# Nanobody substitutions at the surface of a glucose-subfamily IIA protein

The target was a glucose-subfamily IIA component of the phosphotransferase system (PTS) from Bacillota, a system that couples sugar uptake to phosphorylation. The binding site was a largely nonpolar surface of strands, short helices and loops, interspersed with polar and acidic residues.

Target sequence: MFNFFKKKEELKNNIVVNDDAIVAIADGQLIDVTTVPDPVFAEKMMGDSVAFTYDGDKVVLCSPANGELSVLFPTGHAFGITTKRGVELLVHCGVNTVEANGDGFTVLSKKQGDSVKAGDPIVEVDLKKLRAKYNMSTMLVVTNANAQTIQFIEPTTVKLGQSIIK

Starting nanobody (VHH): QVQLQESGGGLVQAGGSLRLSCAASGNSFEINALGWYRQAPGKEREFVAAINRKGLTFYADSVKGRFTISRDNAKNTVYLQMNSLKPEDTAVYYCASYLLRYWGQGTQVTVSS

Numbering is sequential along each chain and follows no antibody scheme. All structures and effects on binding were predicted computationally, not measured in a laboratory. Each variant was made from, and compared with, the best design so far, termed the reference.

## CDR2, CDR3 and the methionine patch

The first variant carried arginine in place of Leu56, which had no steady contact, and glycine in place of Leu99, which lay against the target's Phe41, Met46 and Leu90. With these substitutions, predicted affinity increased, and the variant became the reference. Arg56 formed a salt bridge and a backbone hydrogen bond with the target's Glu43 and rested on Met45, while Gly99 only grazed the surface. The arginine may have outweighed the lost packing, but neither change was tested alone.

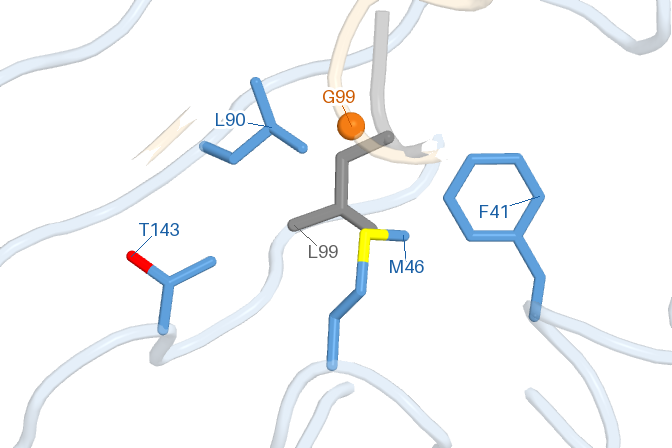
Glycine in place of Leu99 near the target's Phe41, Met46 and Leu90, with the old side chain gray, the new residue orange and the target blue. Dashes in these pictures mark polar contacts in a single prediction; a bond that most other predictions lack is treated as absent in the text.

Threonine in place of Ile51, which brushed the target's Met45, was paired with phenylalanine in place of Tyr102, which lay on its Phe73. Modelled binding got worse. Thr51 still brushed Met45 and Phe102 additionally reached Val98, but the binder's Arg45 lost a salt bridge to the target's Glu99. Such indirect losses may have contributed.

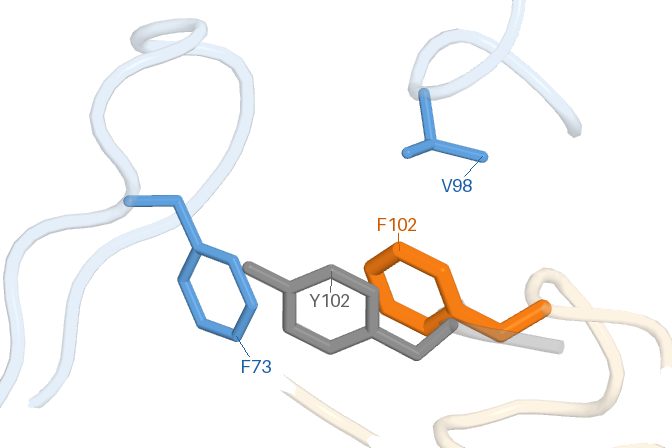
Phenylalanine in place of Tyr102, with the target's Phe73 and Val98.

Leucine was next tried in place of Ala33, a CDR1 residue touching the target's Met46. The predicted affinity exceeded that of the reference, and the substitution was kept. The pose shifted, and Leu33 covered Val40 and Met45 as well as Met46, probably filling nonpolar space that a methyl group could not reach.

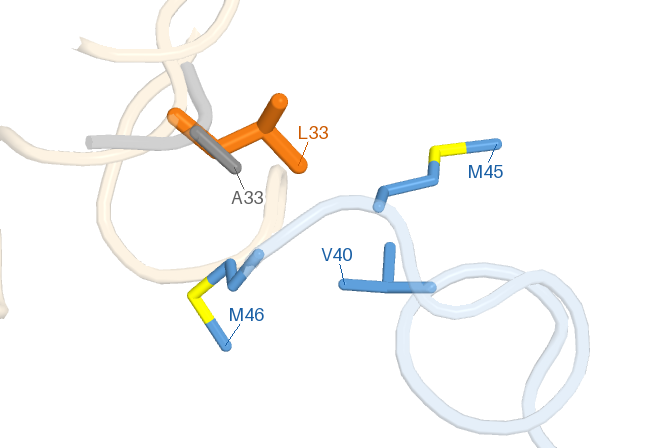
Leucine in place of Ala33, with the target's Val40, Met45 and Met46.

Glycine in place of Lys54 removed a side chain hydrogen-bonded to the target's Asn144. The prediction indicated little effect on affinity, and the reference stood. Gly54 made no steady contact, suggesting that the bond was worth little.

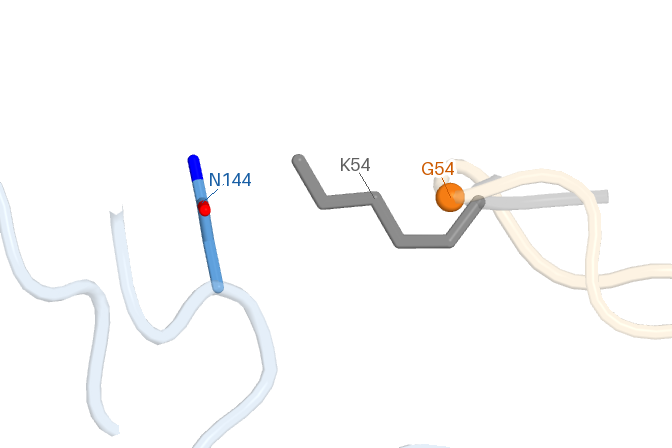
Glycine in place of Lys54, with the target's Asn144.

## The start of CDR1

Methionine in place of Ser28, which grazed the target's Val71, was combined with aspartate in place of Lys54, the partner of its Asn144. Once these were introduced, the modelled interaction persisted essentially unaltered. Met28 settled against Val71 and Glu88, whereas Asp54 only skimmed Thr143. Both positions appeared tolerant, although opposing effects could have cancelled.

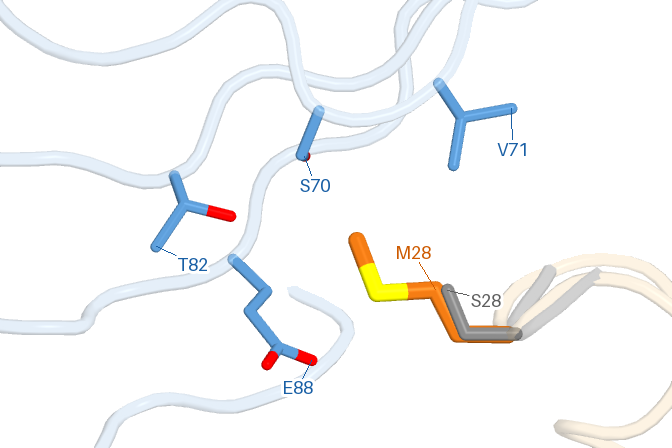
Methionine in place of Ser28, with the target's Val71 and Glu88.

Glutamate was then put in place of Asn27, which rested on the target's Val71. So modified, the nanobody was predicted to be a far looser partner. Glu27 held no steady contact. A charge may be unwelcome beside this nonpolar surface, or asparagine may help shape the loop.

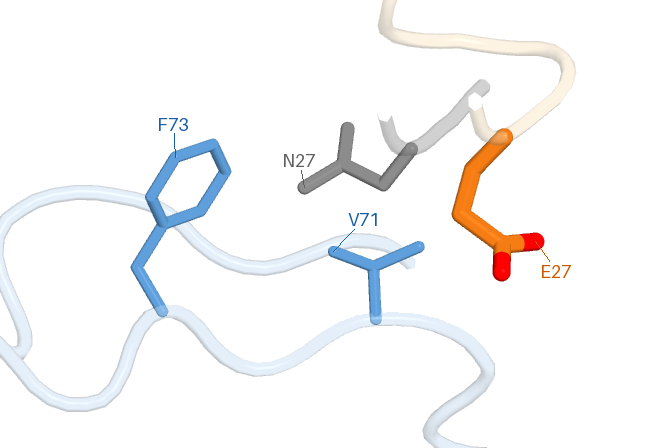
Glutamate in place of Asn27, with the target's Val71 and Phe73.

Another variant had tryptophan in place of Asn27, the neighbor of the target's Val71, and aspartate in place of Tyr98. That tyrosine touched the target's Phe73, His77, His92 and Val98 and hydrogen-bonded to both histidines. With this pair, predicted affinity decreased sharply. Trp27 merely grazed Gln112, and Asp98 retained only Phe73, so either substitution could have been responsible.

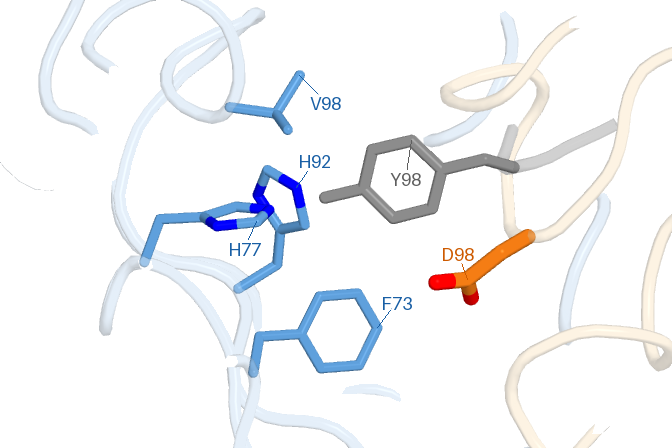
Aspartate in place of Tyr98, with the target's Phe73, His77, His92 and Val98.

Arginine in place of Asn27, again altering the residue on the target's Val71, accompanied lysine in place of Arg101, which formed a salt bridge with its Asp38 and a hydrogen bond with Asn96. Here, computed binding became much worse. Arg27 barely reached Gln112, Lys101 only skimmed the former partners, and the binder's Phe29 lost part of its packing. Since acidic, aromatic and basic replacements all left Val71, position 27 may have needed a compact residue.

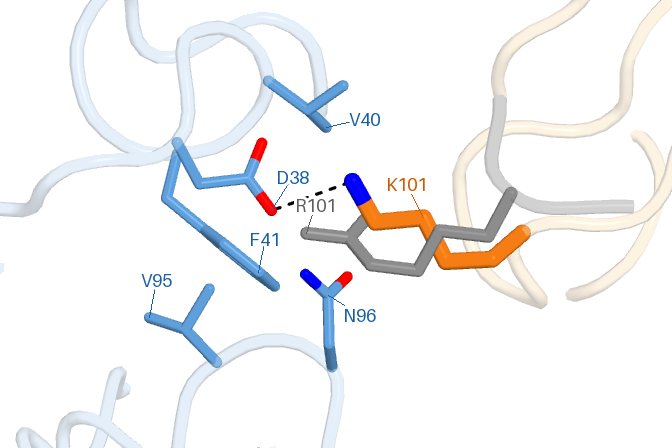
Lysine in place of Arg101, with the target's Asp38 and Asn96.

## The CDR2 side chains

Lysine was tried in place of Phe58, whose ring lay on the target's Met45. The predicted affinity trailed that of the reference by a wide margin. Lys58 kept Met45 and gained a salt bridge with Glu43, but the pose shifted and the binder's Tyr98 lost its bonds to the target's histidines. The ring probably seated the nanobody in a way the new ion pair could not.

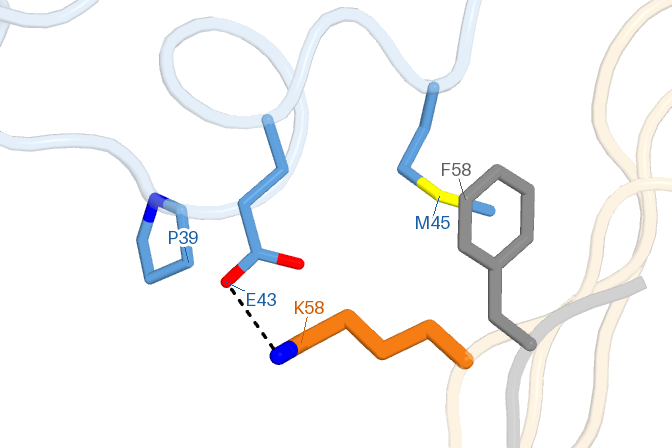
Lysine in place of Phe58, with the target's Pro39, Glu43 and Met45.

Lysine in place of Arg53 altered a residue that formed a salt bridge with the target's Glu88. The model signalled no appreciable change in affinity. Lys53 found no steady partner, so the bridge seemed dispensable, as solvent-exposed ion pairs often are.

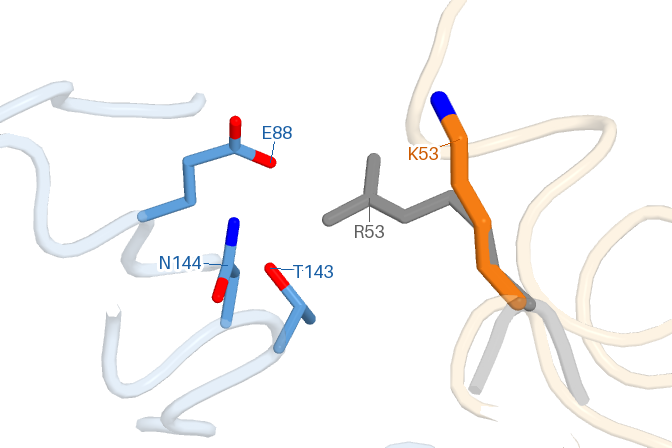
Lysine in place of Arg53, with the target's Glu88, Thr143 and Asn144.

## CDR1 and CDR3 against the target's strands

The binder's Phe29 lay among the target's Val71, Phe73, Gly80, Leu89, Leu90 and Thr143. Serine in place of Phe29 was combined with lysine in place of Arg101, the partner of the target's Asp38 and Asn96. Once both were introduced, the predicted interaction weakened. Lys101 preserved both polar contacts this time, while Ser29 barely met Val71 and Leu90, making the emptied hydrophobic pocket the likelier cause.

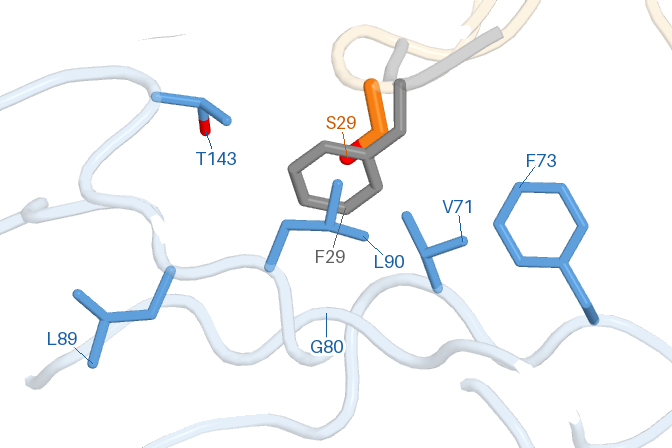
Serine in place of Phe29, with the target's Val71, Phe73, Leu89 and Leu90.

Serine in place of Phe29, the occupant of that pocket, was also paired with arginine in place of Leu100, which touched the target's Val40. This nanobody was modelled as a much looser partner. Ser29 only brushed Val71, and although Arg100 hydrogen-bonded to Asn96, the pose moved and the binder's Arg101 lost its bridge to Asp38. Giving up two nonpolar contacts probably unseated the loops.

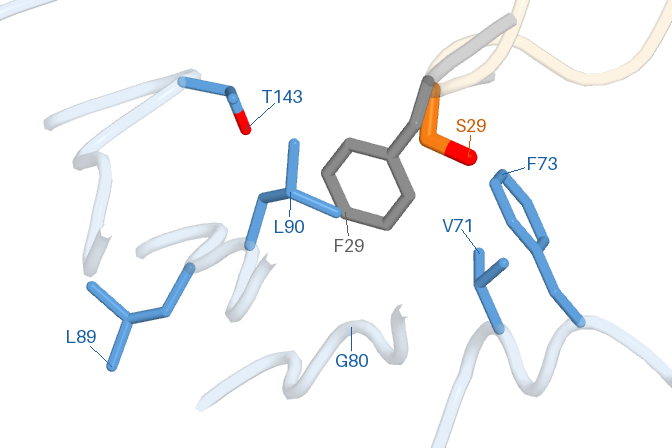
Serine in place of Phe29, with the target's Val71, Gly80, Leu90 and Thr143.

The next variant had leucine in place of both Phe29, in the pocket, and Phe58, on the target's Met45. With these changes, expected affinity fell steeply. Leu29 retained Val71, Leu90 and Thr143, and Leu58 touched Pro39, Glu43 and Met45. The pose shifted, as it had with Lys58, again suggesting a positioning role for the ring at 58.

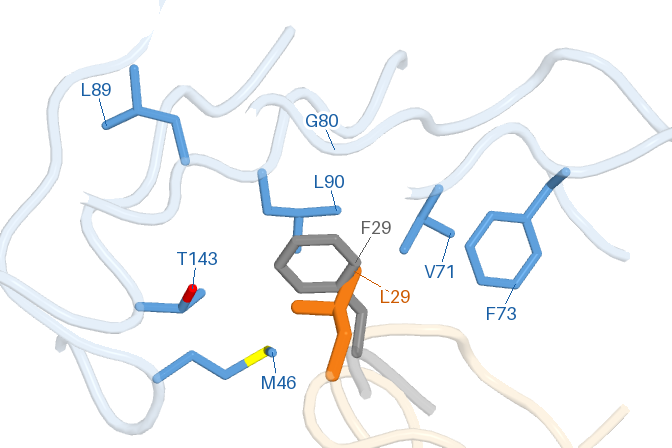
Leucine in place of Phe29, with the target's Val71, Leu90 and Thr143.

Proline was put in place of Ser28, which barely met the target's Val71. Predicted binding stayed about where it was. Pro28 made the same glancing contact, and the loop apparently accommodated its rigid backbone.

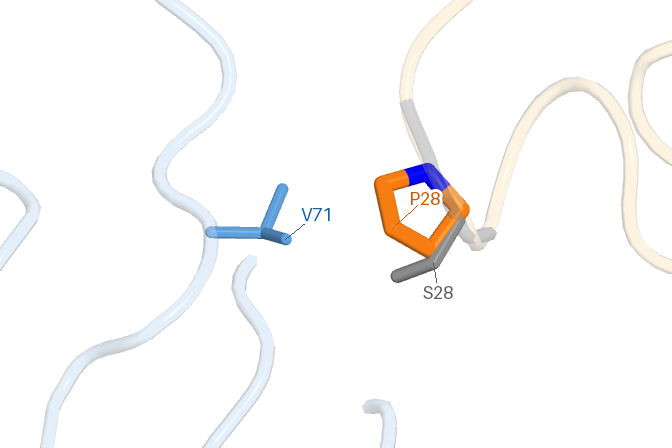
Proline in place of Ser28, with the target's Val71.

Isoleucine in place of Ser28 came with leucine in place of Gly99, restoring the original residue there. The serine and glycine had only grazed the target's Val71 and Val40, respectively. The computed affinity exceeded that of the reference, and both substitutions were carried forward. Ile28 remained marginal, whereas Leu99 packed against Phe41, Met46, Leu90 and His92, although the binder's Tyr98 lost its histidine bonds. Burial of the leucine was the likelier source of the gain, but it was not isolated.

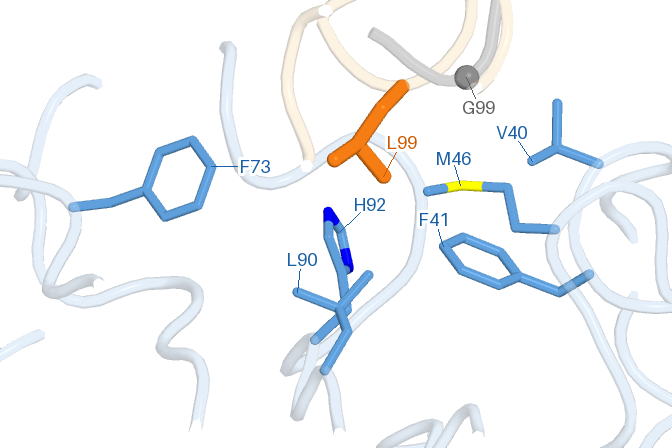
Leucine in place of Gly99, with the target's Phe41, Met46, Leu90 and His92.

Leucine in place of Phe29, which still filled the pocket between the target's Val71 and Leu90, was then tested alone. The prediction pointed to little change in affinity, and the reference was retained. Leu29 kept Val71, Phe73 and Leu90, so a smaller hydrophobe seemed sufficient. This cast suspicion on Leu58 in the earlier double substitution, though the references differed.

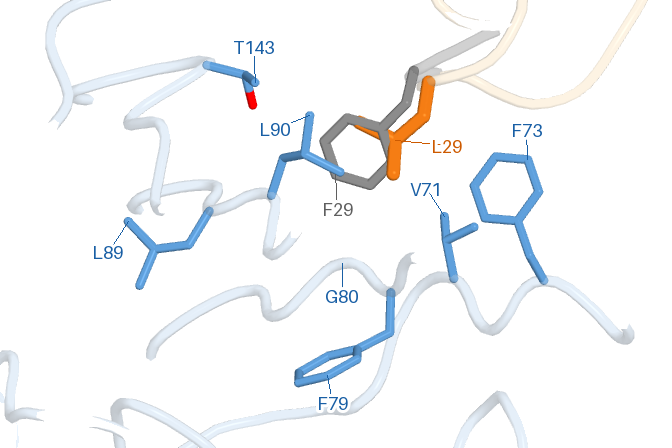
Leucine in place of Phe29, with the target's Val71, Phe73 and Leu90.

Serine in place of the pocket-filling Phe29 was combined with glutamate in place of Leu33, which covered the target's Val40, Met45 and Met46. Once these were introduced, the modelled interaction weakened greatly. The pose shifted, Ser29 had no steady contact, and Glu33 kept only Met46. Polar side chains presumably suited neither nonpolar patch, although their separate costs were unresolved.

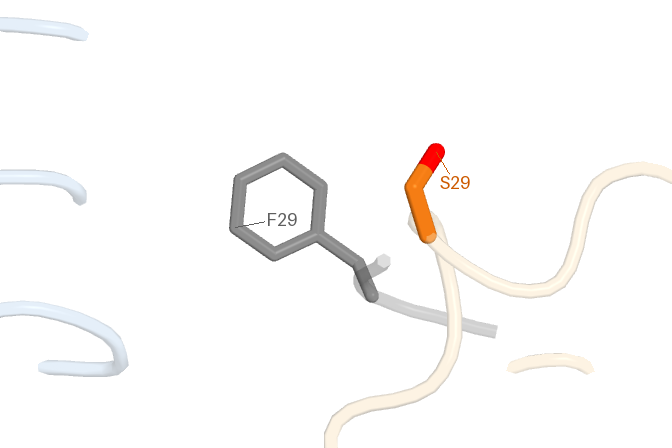
Serine in place of Phe29, with the old binder laid onto the new pose and no target residue close enough to be drawn.

## The resulting interface

The best design carried isoleucine in place of Ser28, leucine in place of Ala33 and arginine in place of Leu56. It was predicted to bind far better than the starting nanobody, with a confidently modelled interface, although Ile28 and Arg56 were not among its main contacts.

Final sequence: QVQLQESGGGLVQAGGSLRLSCAASGNIFEINLLGWYRQAPGKEREFVAAINRKGRTFYADSVKGRFTISRDNAKNTVYLQMNSLKPEDTAVYYCASYLLRYWGQGTQVTVSS

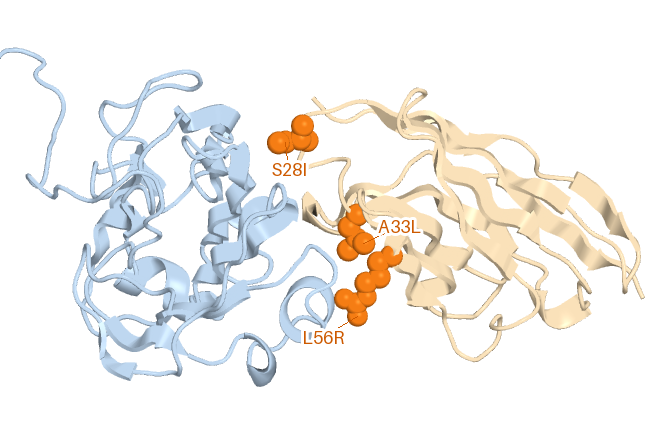
The final complex, with the target pale blue, the binder pale orange and side chains that differ from the start as orange spheres.

The predictions favored nonpolar side chains at four binder positions. These were phenylalanine or leucine at 29 for the pocket around the target's Val71, Phe73 and Leu90; leucine at 33 over Val40, Met45 and Met46; phenylalanine at 58 on Met45; and probably leucine at 99 against Phe41, Met46, Leu90 and His92. They also favored keeping the binder's Asn27 and, less certainly, its Arg101, which paired with the target's Asp38 and Asn96. Binder positions 28, 53 and 54 tolerated the changes tried.

The predictions argued against large or charged residues at 27, serine at 29, lysine or leucine at 58 and, tentatively, charge at 33, 98 or 100. Overall, they favored covering this target's hydrophobic patches, and a new salt bridge or hydrogen bond did not reliably repay the packing given up for it.